Student: What surface does the binder cover on this Crp/Fnr family putative transcriptional regulator from Cyanophyceae?

Tutor: Its two helices lie across several target strands, the neighbouring loops and the start of a helix. Nothing here is assayed: every structure and every effect on binding is a model's prediction.

Student: The target sequence is: MTIDSSPLSLTDRLMFLRDVPIFRGINNYDFLRDLAVEMVELHFQPGETIFERGDIGQLLYILSQGQVKIHIGEVELARLEAGAYFGEMSLFDSDPRSASVTAMTPSSCLCLSQPQMQEAIINNPAIALNVIQNLCQRIRRLNQLVSVGAYAG

The starting binder, a minibinder, is: MRERVERLYAEYRRLFRELGRFGSEGDSSSEAYRREARRMLAELNRAWQEWNEAKKELRAAHQ

Predicted complex (target, then binder):
């Protein structure tokens, strides 16, 4: 019996990493290949919580397959598709997870440790700029939601 | 002090690589796989915390 959640080959990981936003503009092929070799792949069933709000954790999760929701209790904050990443705030501080993440479909994640990401940023500072840009976009979306709610109210 | 920090980092890295090998070899659909993955991740997080605490102690002693 063949299991649908077979691990990605190194080639598949590398092709995937070339297209994800966090590594946009990184032209160092050997760096991406070395990273792809060392990444941890984890799999989740629908309904399985990847981490809870308040958990101590240090992995960045890059969603390679499936869909997850970001939530606090029953309140859904966002849904993420393959190519997106989450858990990035713990890369730069030691604060607990700010929200919960739960798989909505059969999902696979490529995971990086905090030291791997910190070393990667030192060697390729554009990665930090990409993370900052993503955080700025998140803040703008929050501001937009607040302003829409204020006017719509 | 510095030697302990290096030793703890090596252990943390070893655990990270072990988790990667486990993920590439196991039947991810089984409850046993998921339980073991959670155990290994918890161990990894504890090793990470120990390494970070040792780094903080080394920096404080260097002051």
């Amino acid at each position: 019996m063949t299991i649908d959640s077979s691990p990605l080959s190194l080639t598949d990981r590398l092709m995937f990493l070339r297209d994800v936003p966090i590594f946009r503009g990184i032209n160092n092929y050997d760096f991406l290949r070395d990273l792809a070799v060392e990444m941890v792949e984890l799999h989740f069933q629908p309904g399985e919580t990847i981490f809870e709000r308040g958990d101590i954790g240090q992995l960045l999760y890059i969603l390679s397959q499936g869909q997850v929701k970001i939530h606090i209790g029953e309140v859904e904050l966002a849904r993420l598709e393959a190519g997106a990443y989450f858990g990035e705030m713990s890369l730069f501080d030691s604060d607990p997870r700010s929200a919960s993440v739960t798989a909505m479909t059969p999902s696979s994640c490529l995971c990086l440790s905090q030291p791997q990401m910190q070393e990667a940023i030192i060697n390729n500072p554009a990665i930090a700029l990409n993370v900052i840009q993503n955080l700025c976009q998140r803040i703008r979306r929050l501001n937009q939601l607040v302003s829409v709610g204020a006017y719509a109210g | 002090m510095r030697e302990r920090v290096e030793r703890l980092y090596a252990e943390y890295r070893r655990l990270f690589r072990e988790l990667g090998r486990f993920g590439s070899e196991g039947d991810s659909s089984s409850e046993a796989y998921r339980r073991e993955a959670r155990r290994m991740l918890a161990e990894l997080n504890r090793a990470w915390q120990e390494w970070n605490e040792a780094k903080k102690e080394l920096r404080a002693a260097h002051q």

The first candidate makes p.Tyr9Trp, p.Ser29Leu, p.Tyr33Phe and p.Arg34Ala. Tyr9 rests on target Pro115, Ser29 and Tyr33 only graze the target, and Arg34 meets target Gln45 and forms a salt bridge with target Glu48. What would you expect for binding strength?

Tutor: Probably a large weakening. No reliable binding arrangement emerges, so the contacts cannot single out an edit.

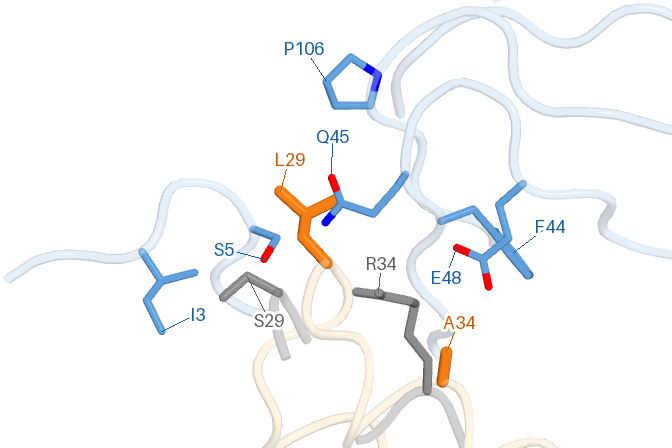
Edits p.Ser29Leu and p.Arg34Ala overlaid on the earlier pose near target Ser5, Gln45 and Glu48, with old side chains gray, new ones orange and target residues blue. Throughout, dashed lines are the polar contacts of just the one model drawn; some don't hold up in repeat predictions, and the text doesn't count them.

Student: Take p.Tyr9Phe, p.Gly20Ala and p.Leu44Phe. Tyr9 contacts target Pro115, Gly20 brushes target Val40, and Leu44 brushes target Gln58 and Leu59. Enhancing, neutral or detrimental?

Tutor: Detrimental, the prediction says, and the placement is uncertain. Both candidates replace Tyr9, but neither isolates it.

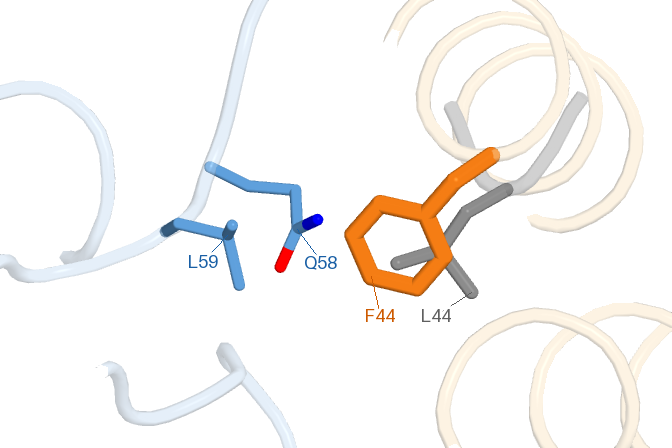
Edit p.Leu44Phe beside target Gln58 and Leu59.

Student: Phe16 sits in the first helix against target Val40, Ser113 and Gln116. If we make p.Phe16Trp, do we lose affinity?

Tutor: No, we are predicted to gain it, and this becomes the running best. Tryptophan keeps those partners, adds target Leu59, Cys111 and Leu112, and hydrogen-bonds to the backbone of target Glu38. Its larger ring probably fills the site better, while supplying an NH donor that phenylalanine lacks.

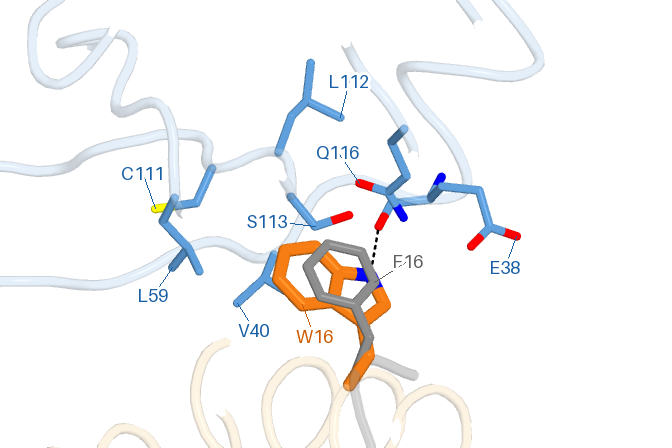
Edit p.Phe16Trp among target Glu38, Val40, Leu59, Cys111, Leu112, Ser113 and Gln116.

Student: Say what p.Gly26Pro, p.Arg34Ala and p.Trp48Tyr do to the interaction. Loop residue Gly26 has no lasting contact, and Arg34 leans on target Glu48. Trp48, in the second helix, lies against target Gln58, Ser94 and Gln114, hydrogen-bonding to the last.

Tutor: They tighten the modelled interaction, and all are carried forward. Tyr48 keeps Gln58 and the Gln114 bond, trading Ser94 for target Pro115. Ala34 only skims its partner, and Pro26 stays clear, perhaps stiffening the loop. The credit cannot be divided.

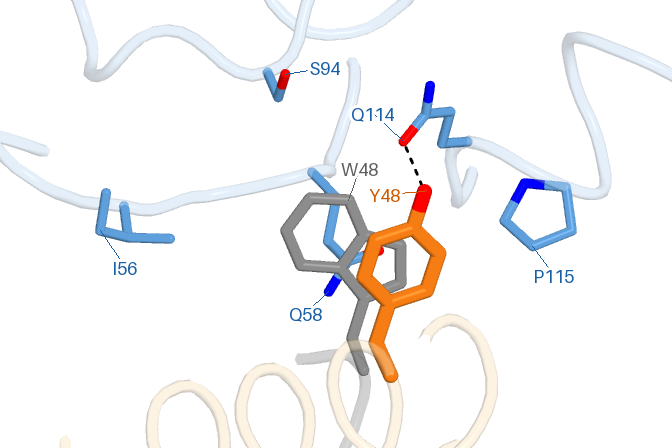
Edit p.Trp48Tyr with target Gln58, Ser94, Gln114 and Pro115.

Student: What would you expect from p.Tyr12Phe and p.Tyr48Val? Tyr12 hydrogen-bonds to target Gln58 and Ser113, Tyr48 to target Gln114, and both rest on target Pro115.

Tutor: Probably much weaker binding. The replacements still nestle against the target but cannot make those hydrogen bonds, and new ones from binder Asn45 and Asn52 apparently do not compensate. Lost hydroxyls or the smaller side chain at 48 could be responsible.

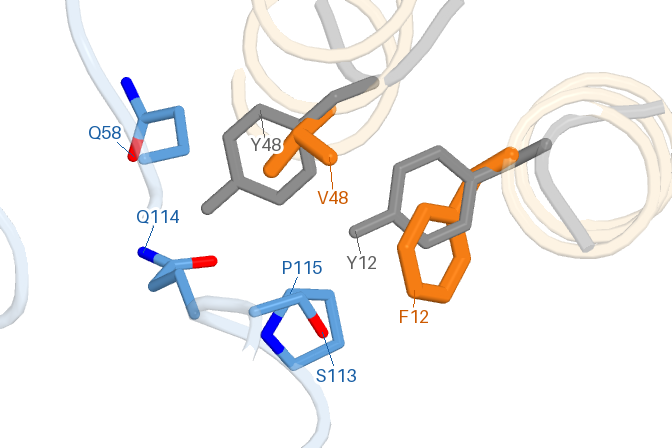
Edits p.Tyr48Val and p.Tyr12Phe near target Gln58, Ser113, Gln114 and Pro115.

Student: Classify p.Glu31Gly. Glu31, in the second helix, has no regular target partner.

Tutor: Strongly detrimental, by prediction. Gly31 grazes target Glu48 and binder Ala34 settles against it, which hardly explains the drop. Glycine's flexibility may destabilize the helix.

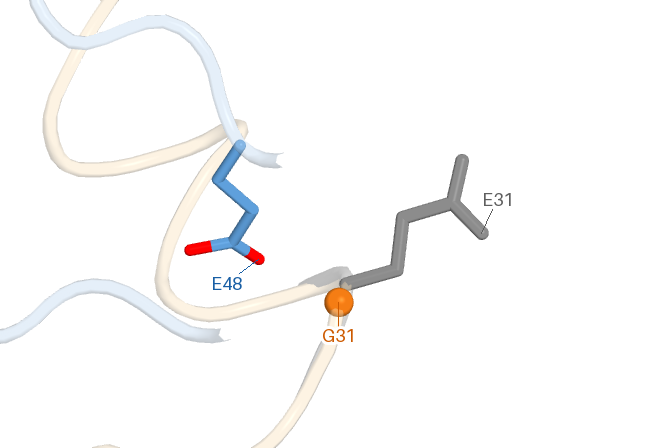
Edit p.Glu31Gly near target Glu48.

Student: If we make p.Tyr12Gln, p.Tyr33Val, p.Tyr48Glu and p.Gln49Leu, do we lose affinity? Tyr12 and Tyr48 hold the target patch around Gln58 and Pro115, Tyr33 lies on target His43 and bonds to its backbone, and Gln49 brushes target Ile56.

Tutor: Yes, predicted affinity falls steeply, with no dependable docking. Removing so much aromatic surface at once is a plausible cause.

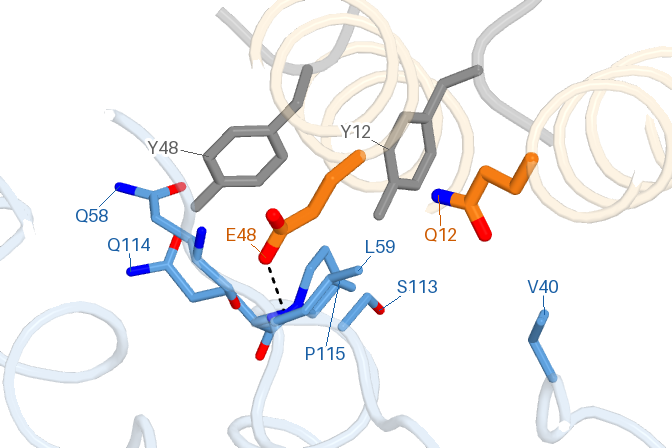
Edits p.Tyr48Glu and p.Tyr12Gln near target Gln58, Ser113, Gln114 and Pro115.

Student: Say what p.Trp16Asn and p.Leu19Met do. Trp16 is bedded among target Val40, Leu59, Cys111 and their neighbours, bonded to the target's Glu38 backbone; Leu19 contacts Val40.

Tutor: They greatly loosen the computed interaction, leaving the binder's position unclear. Asparagine can donate a hydrogen bond but probably cannot fill tryptophan's space, though the methionine may contribute too.

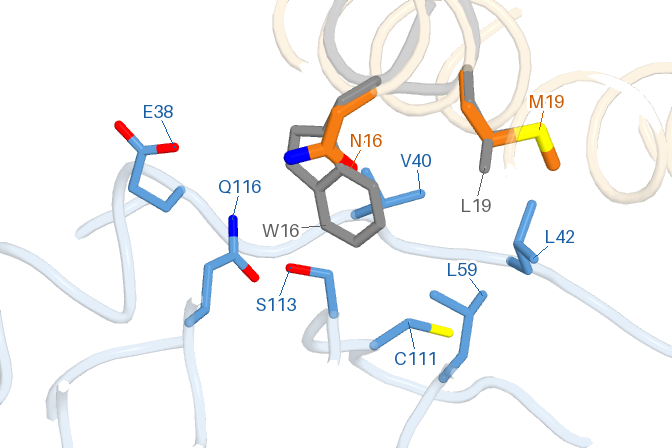
Edits p.Trp16Asn and p.Leu19Met overlaid on the earlier pose, with target Glu38, Val40, Leu42 and Leu59.

Student: What would you expect from p.Leu19Tyr, p.Tyr33Asp and p.Leu41Phe? The old residues touch target Val40, His43 and Leu59, respectively.

Tutor: Probably a severe weakening, and no trustworthy complex is predicted. The new rings may crowd the target's strands, or aspartate may be a poor substitute for the ring against His43.

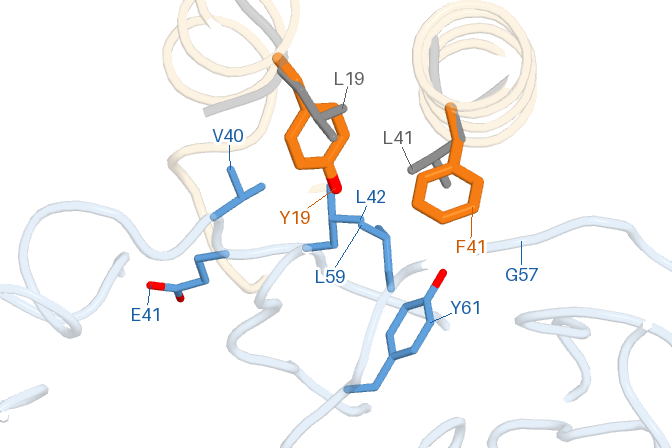
Edits p.Leu41Phe and p.Leu19Tyr overlaid on the earlier pose near target Val40, Leu42 and Leu59.

Student: Classify p.Leu19Ala alone, at that contact with target Val40.

Tutor: Highly detrimental in the prediction, with no convincing placement. A methyl group is presumably too short to cover this hydrophobic spot.

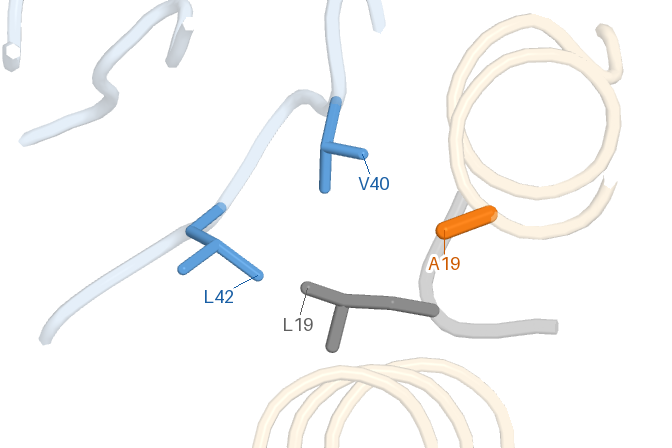
Edit p.Leu19Ala beside target Val40 and Leu42.

Student: If we make p.Leu19Lys, putting a longer side chain by target Val40, do we lose affinity?

Tutor: Yes, expected affinity falls sharply, and the docking is again unresolved. Length is apparently not enough: lysine brings a charge to a greasy surface and lacks leucine's branched shape.

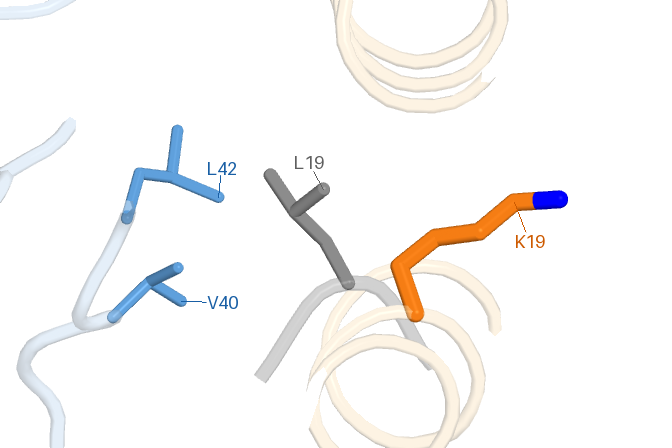
Edit p.Leu19Lys overlaid on the earlier pose beside target Val40 and Leu42.

Student: Say what p.Arg13Gly, p.Pro26His, p.Ala34Ser and p.Leu41Asp do. Arg13 forms a salt bridge with target Glu38, Pro26 is free, Ala34 skims target Glu48, and Leu41 rests on target Leu59.

Tutor: They loosen the modelled interaction and shift the binder. Asp41 bonds to the target backbone at Gln58 and Leu59 and pairs with target Arg97, while His26 and Ser34 add little. However, the Glu38 bridge disappears, as does Tyr48's hold on Gln58 and its bond to target Gln114. The new polar contacts seem not to repay those losses.

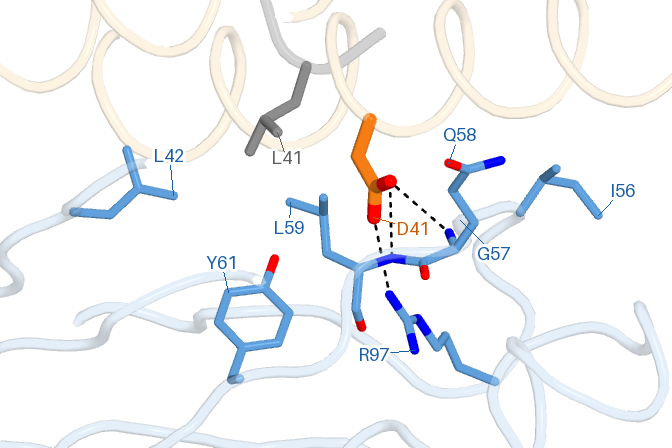
Edit p.Leu41Asp with target Gly57, Gln58, Leu59 and Arg97.

Student: What would you expect from p.Leu15Lys, p.Glu25Gln, p.Ser28Pro and p.Ala37Ile? None of the old residues keeps up a target contact.

Tutor: Probably stronger binding, and this is the new running best. Pro28 in the loop settles on target His43, and Ile37 in the second helix reaches target Leu42; Lys15 and Gln25 stay unengaged. The added nonpolar contact is a likely explanation, though no edit is isolated.

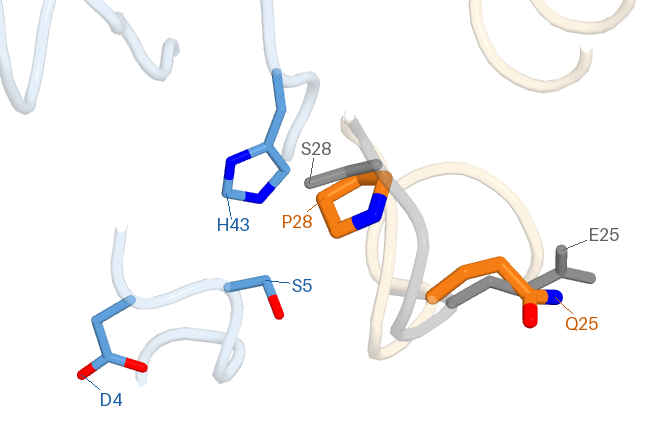
Edits p.Ser28Pro and p.Glu25Gln near target Asp4, Ser5 and His43.

Student: Classify p.Leu19Ala in this background, where Leu19 touches both target Val40 and Leu42.

Tutor: Again predicted to be strongly detrimental, with no settled pose. Having Ile37 on Leu42 apparently cannot replace the leucine's coverage.

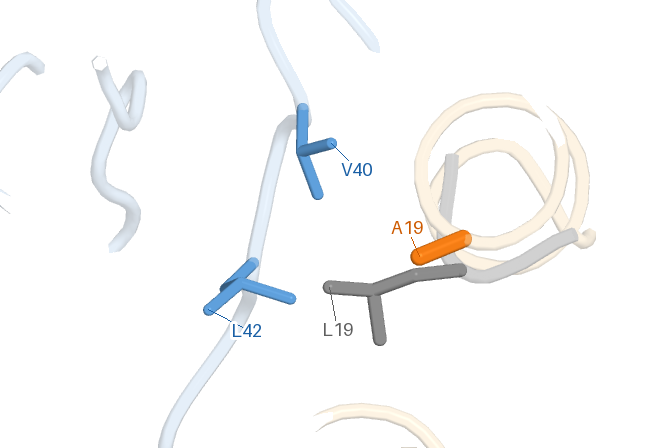
Edit p.Leu19Ala with target Val40 and Leu42.

Student: If we make p.Phe22Tyr and p.Asn45Thr, do we lose affinity? Phe22 has no persistent partner, and Asn45 lightly touches target Ile56, Gly57 and Gln58.

Tutor: No, the prediction is a gain, and both edits join the running best. Tyr22 stays unengaged, while Thr45 sits against Ile56, which its methyl group may suit. Binder Tyr9 also picks up target Pro115. Tyr12 loses its bond to target Ser113, and Tyr48 loses Pro115 and its bond to target Gln114, so those bonds look dispensable here.

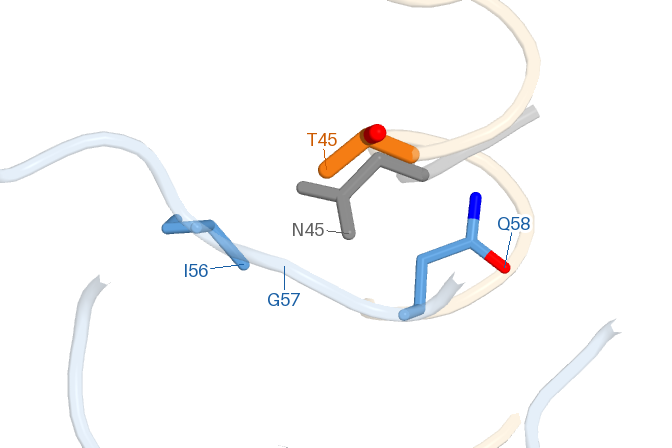
Edit p.Asn45Thr beside target Ile56, Gly57 and Gln58.

Student: Say what p.Pro28Asn, p.Tyr33Lys and p.Ile37Ser do. Pro28 and Tyr33 lie on target His43, Tyr33 also bonding to its backbone, and Ile37 meets target Leu42.

Tutor: They loosen the predicted interaction substantially. Asn28 lets go, and Lys33 and Ser37 retain only glancing contact. These polar replacements seem unable to cover that stretch of strand.

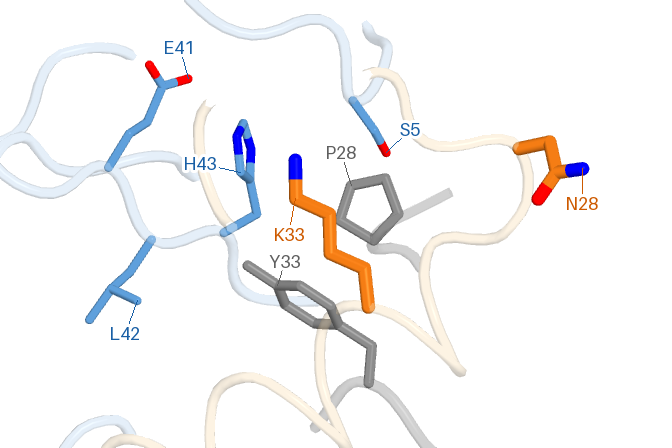
Edits p.Tyr33Lys and p.Pro28Asn near target Leu42 and His43.

Student: What would you expect from p.Arg13Asp and p.Ser24Ile? Arg13 pairs with target Glu38, and Ser24 rests on target Pro7.

Tutor: Probably weaker binding. Ile24 keeps Pro7 and adds target Glu41, but Asp13 disengages and Tyr9 leaves target Pro115. Binder Arg17 takes over the salt bridge and Tyr48 regains its hydrogen bond, so the contacts explain this only partly. An acid near Glu38 may be repelled.

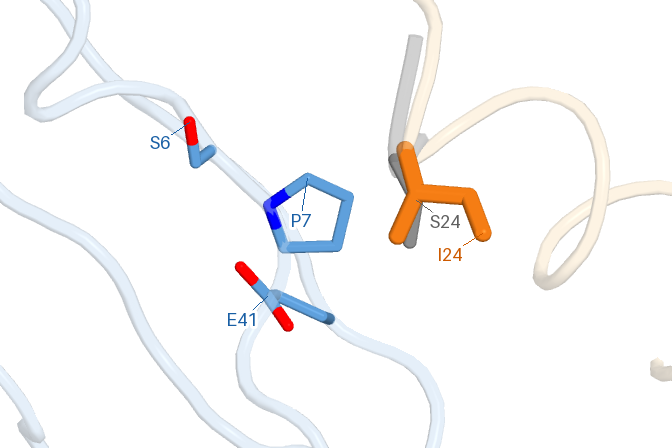
Edit p.Ser24Ile near target Ser6, Pro7 and Glu41.

Student: Which design is best overall?

Tutor: The one completed by p.Phe22Tyr and p.Asn45Thr, which retains p.Phe16Trp, p.Gly26Pro, p.Arg34Ala, p.Trp48Tyr, p.Leu15Lys, p.Glu25Gln, p.Ser28Pro and p.Ala37Ile. It is predicted to bind far better than the start, with a confidently modelled interface.

Its sequence is: MRERVERLYAEYRRKWRELGRYGSQPDPSSEAYAREIRRMLAELTRAYQEWNEAKKELRAAHQ

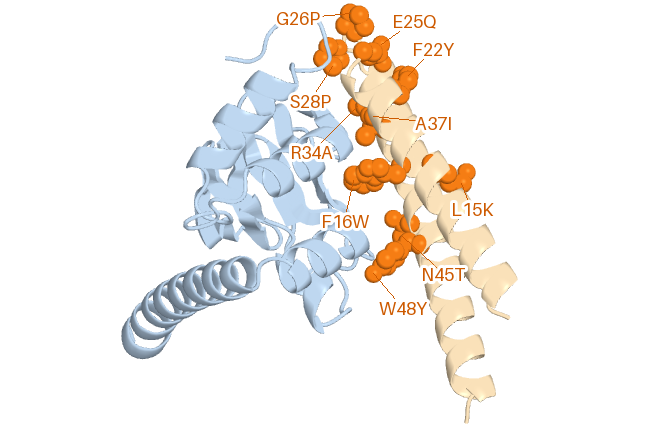
The whole final complex, with the target pale blue, the binder pale orange and side chains that differ from the start as orange spheres.

Student: What does this target want from a binder?

Tutor: The predictions most clearly favor tryptophan at binder position 16, filling the site by target Val40, Leu59 and Cys111 and bonding to the backbone of target Glu38, and leucine at 19, covering target Val40 and Leu42.

On evidence from combined edits, they also favor tyrosines at 12 and 48 around target Gln58, Pro28 and Tyr33 against target His43, and nonpolar Ile37 and Leu41 over target Leu42. Threonine at 45 appears to suit target Ile56, and arginine at 13 complements Glu38.

They argue against alanine or lysine at 19, glycine at 31 in the second helix, and replacing the interface's rings and hydrophobic side chains with small or charged ones, even when that brings new hydrogen bonds.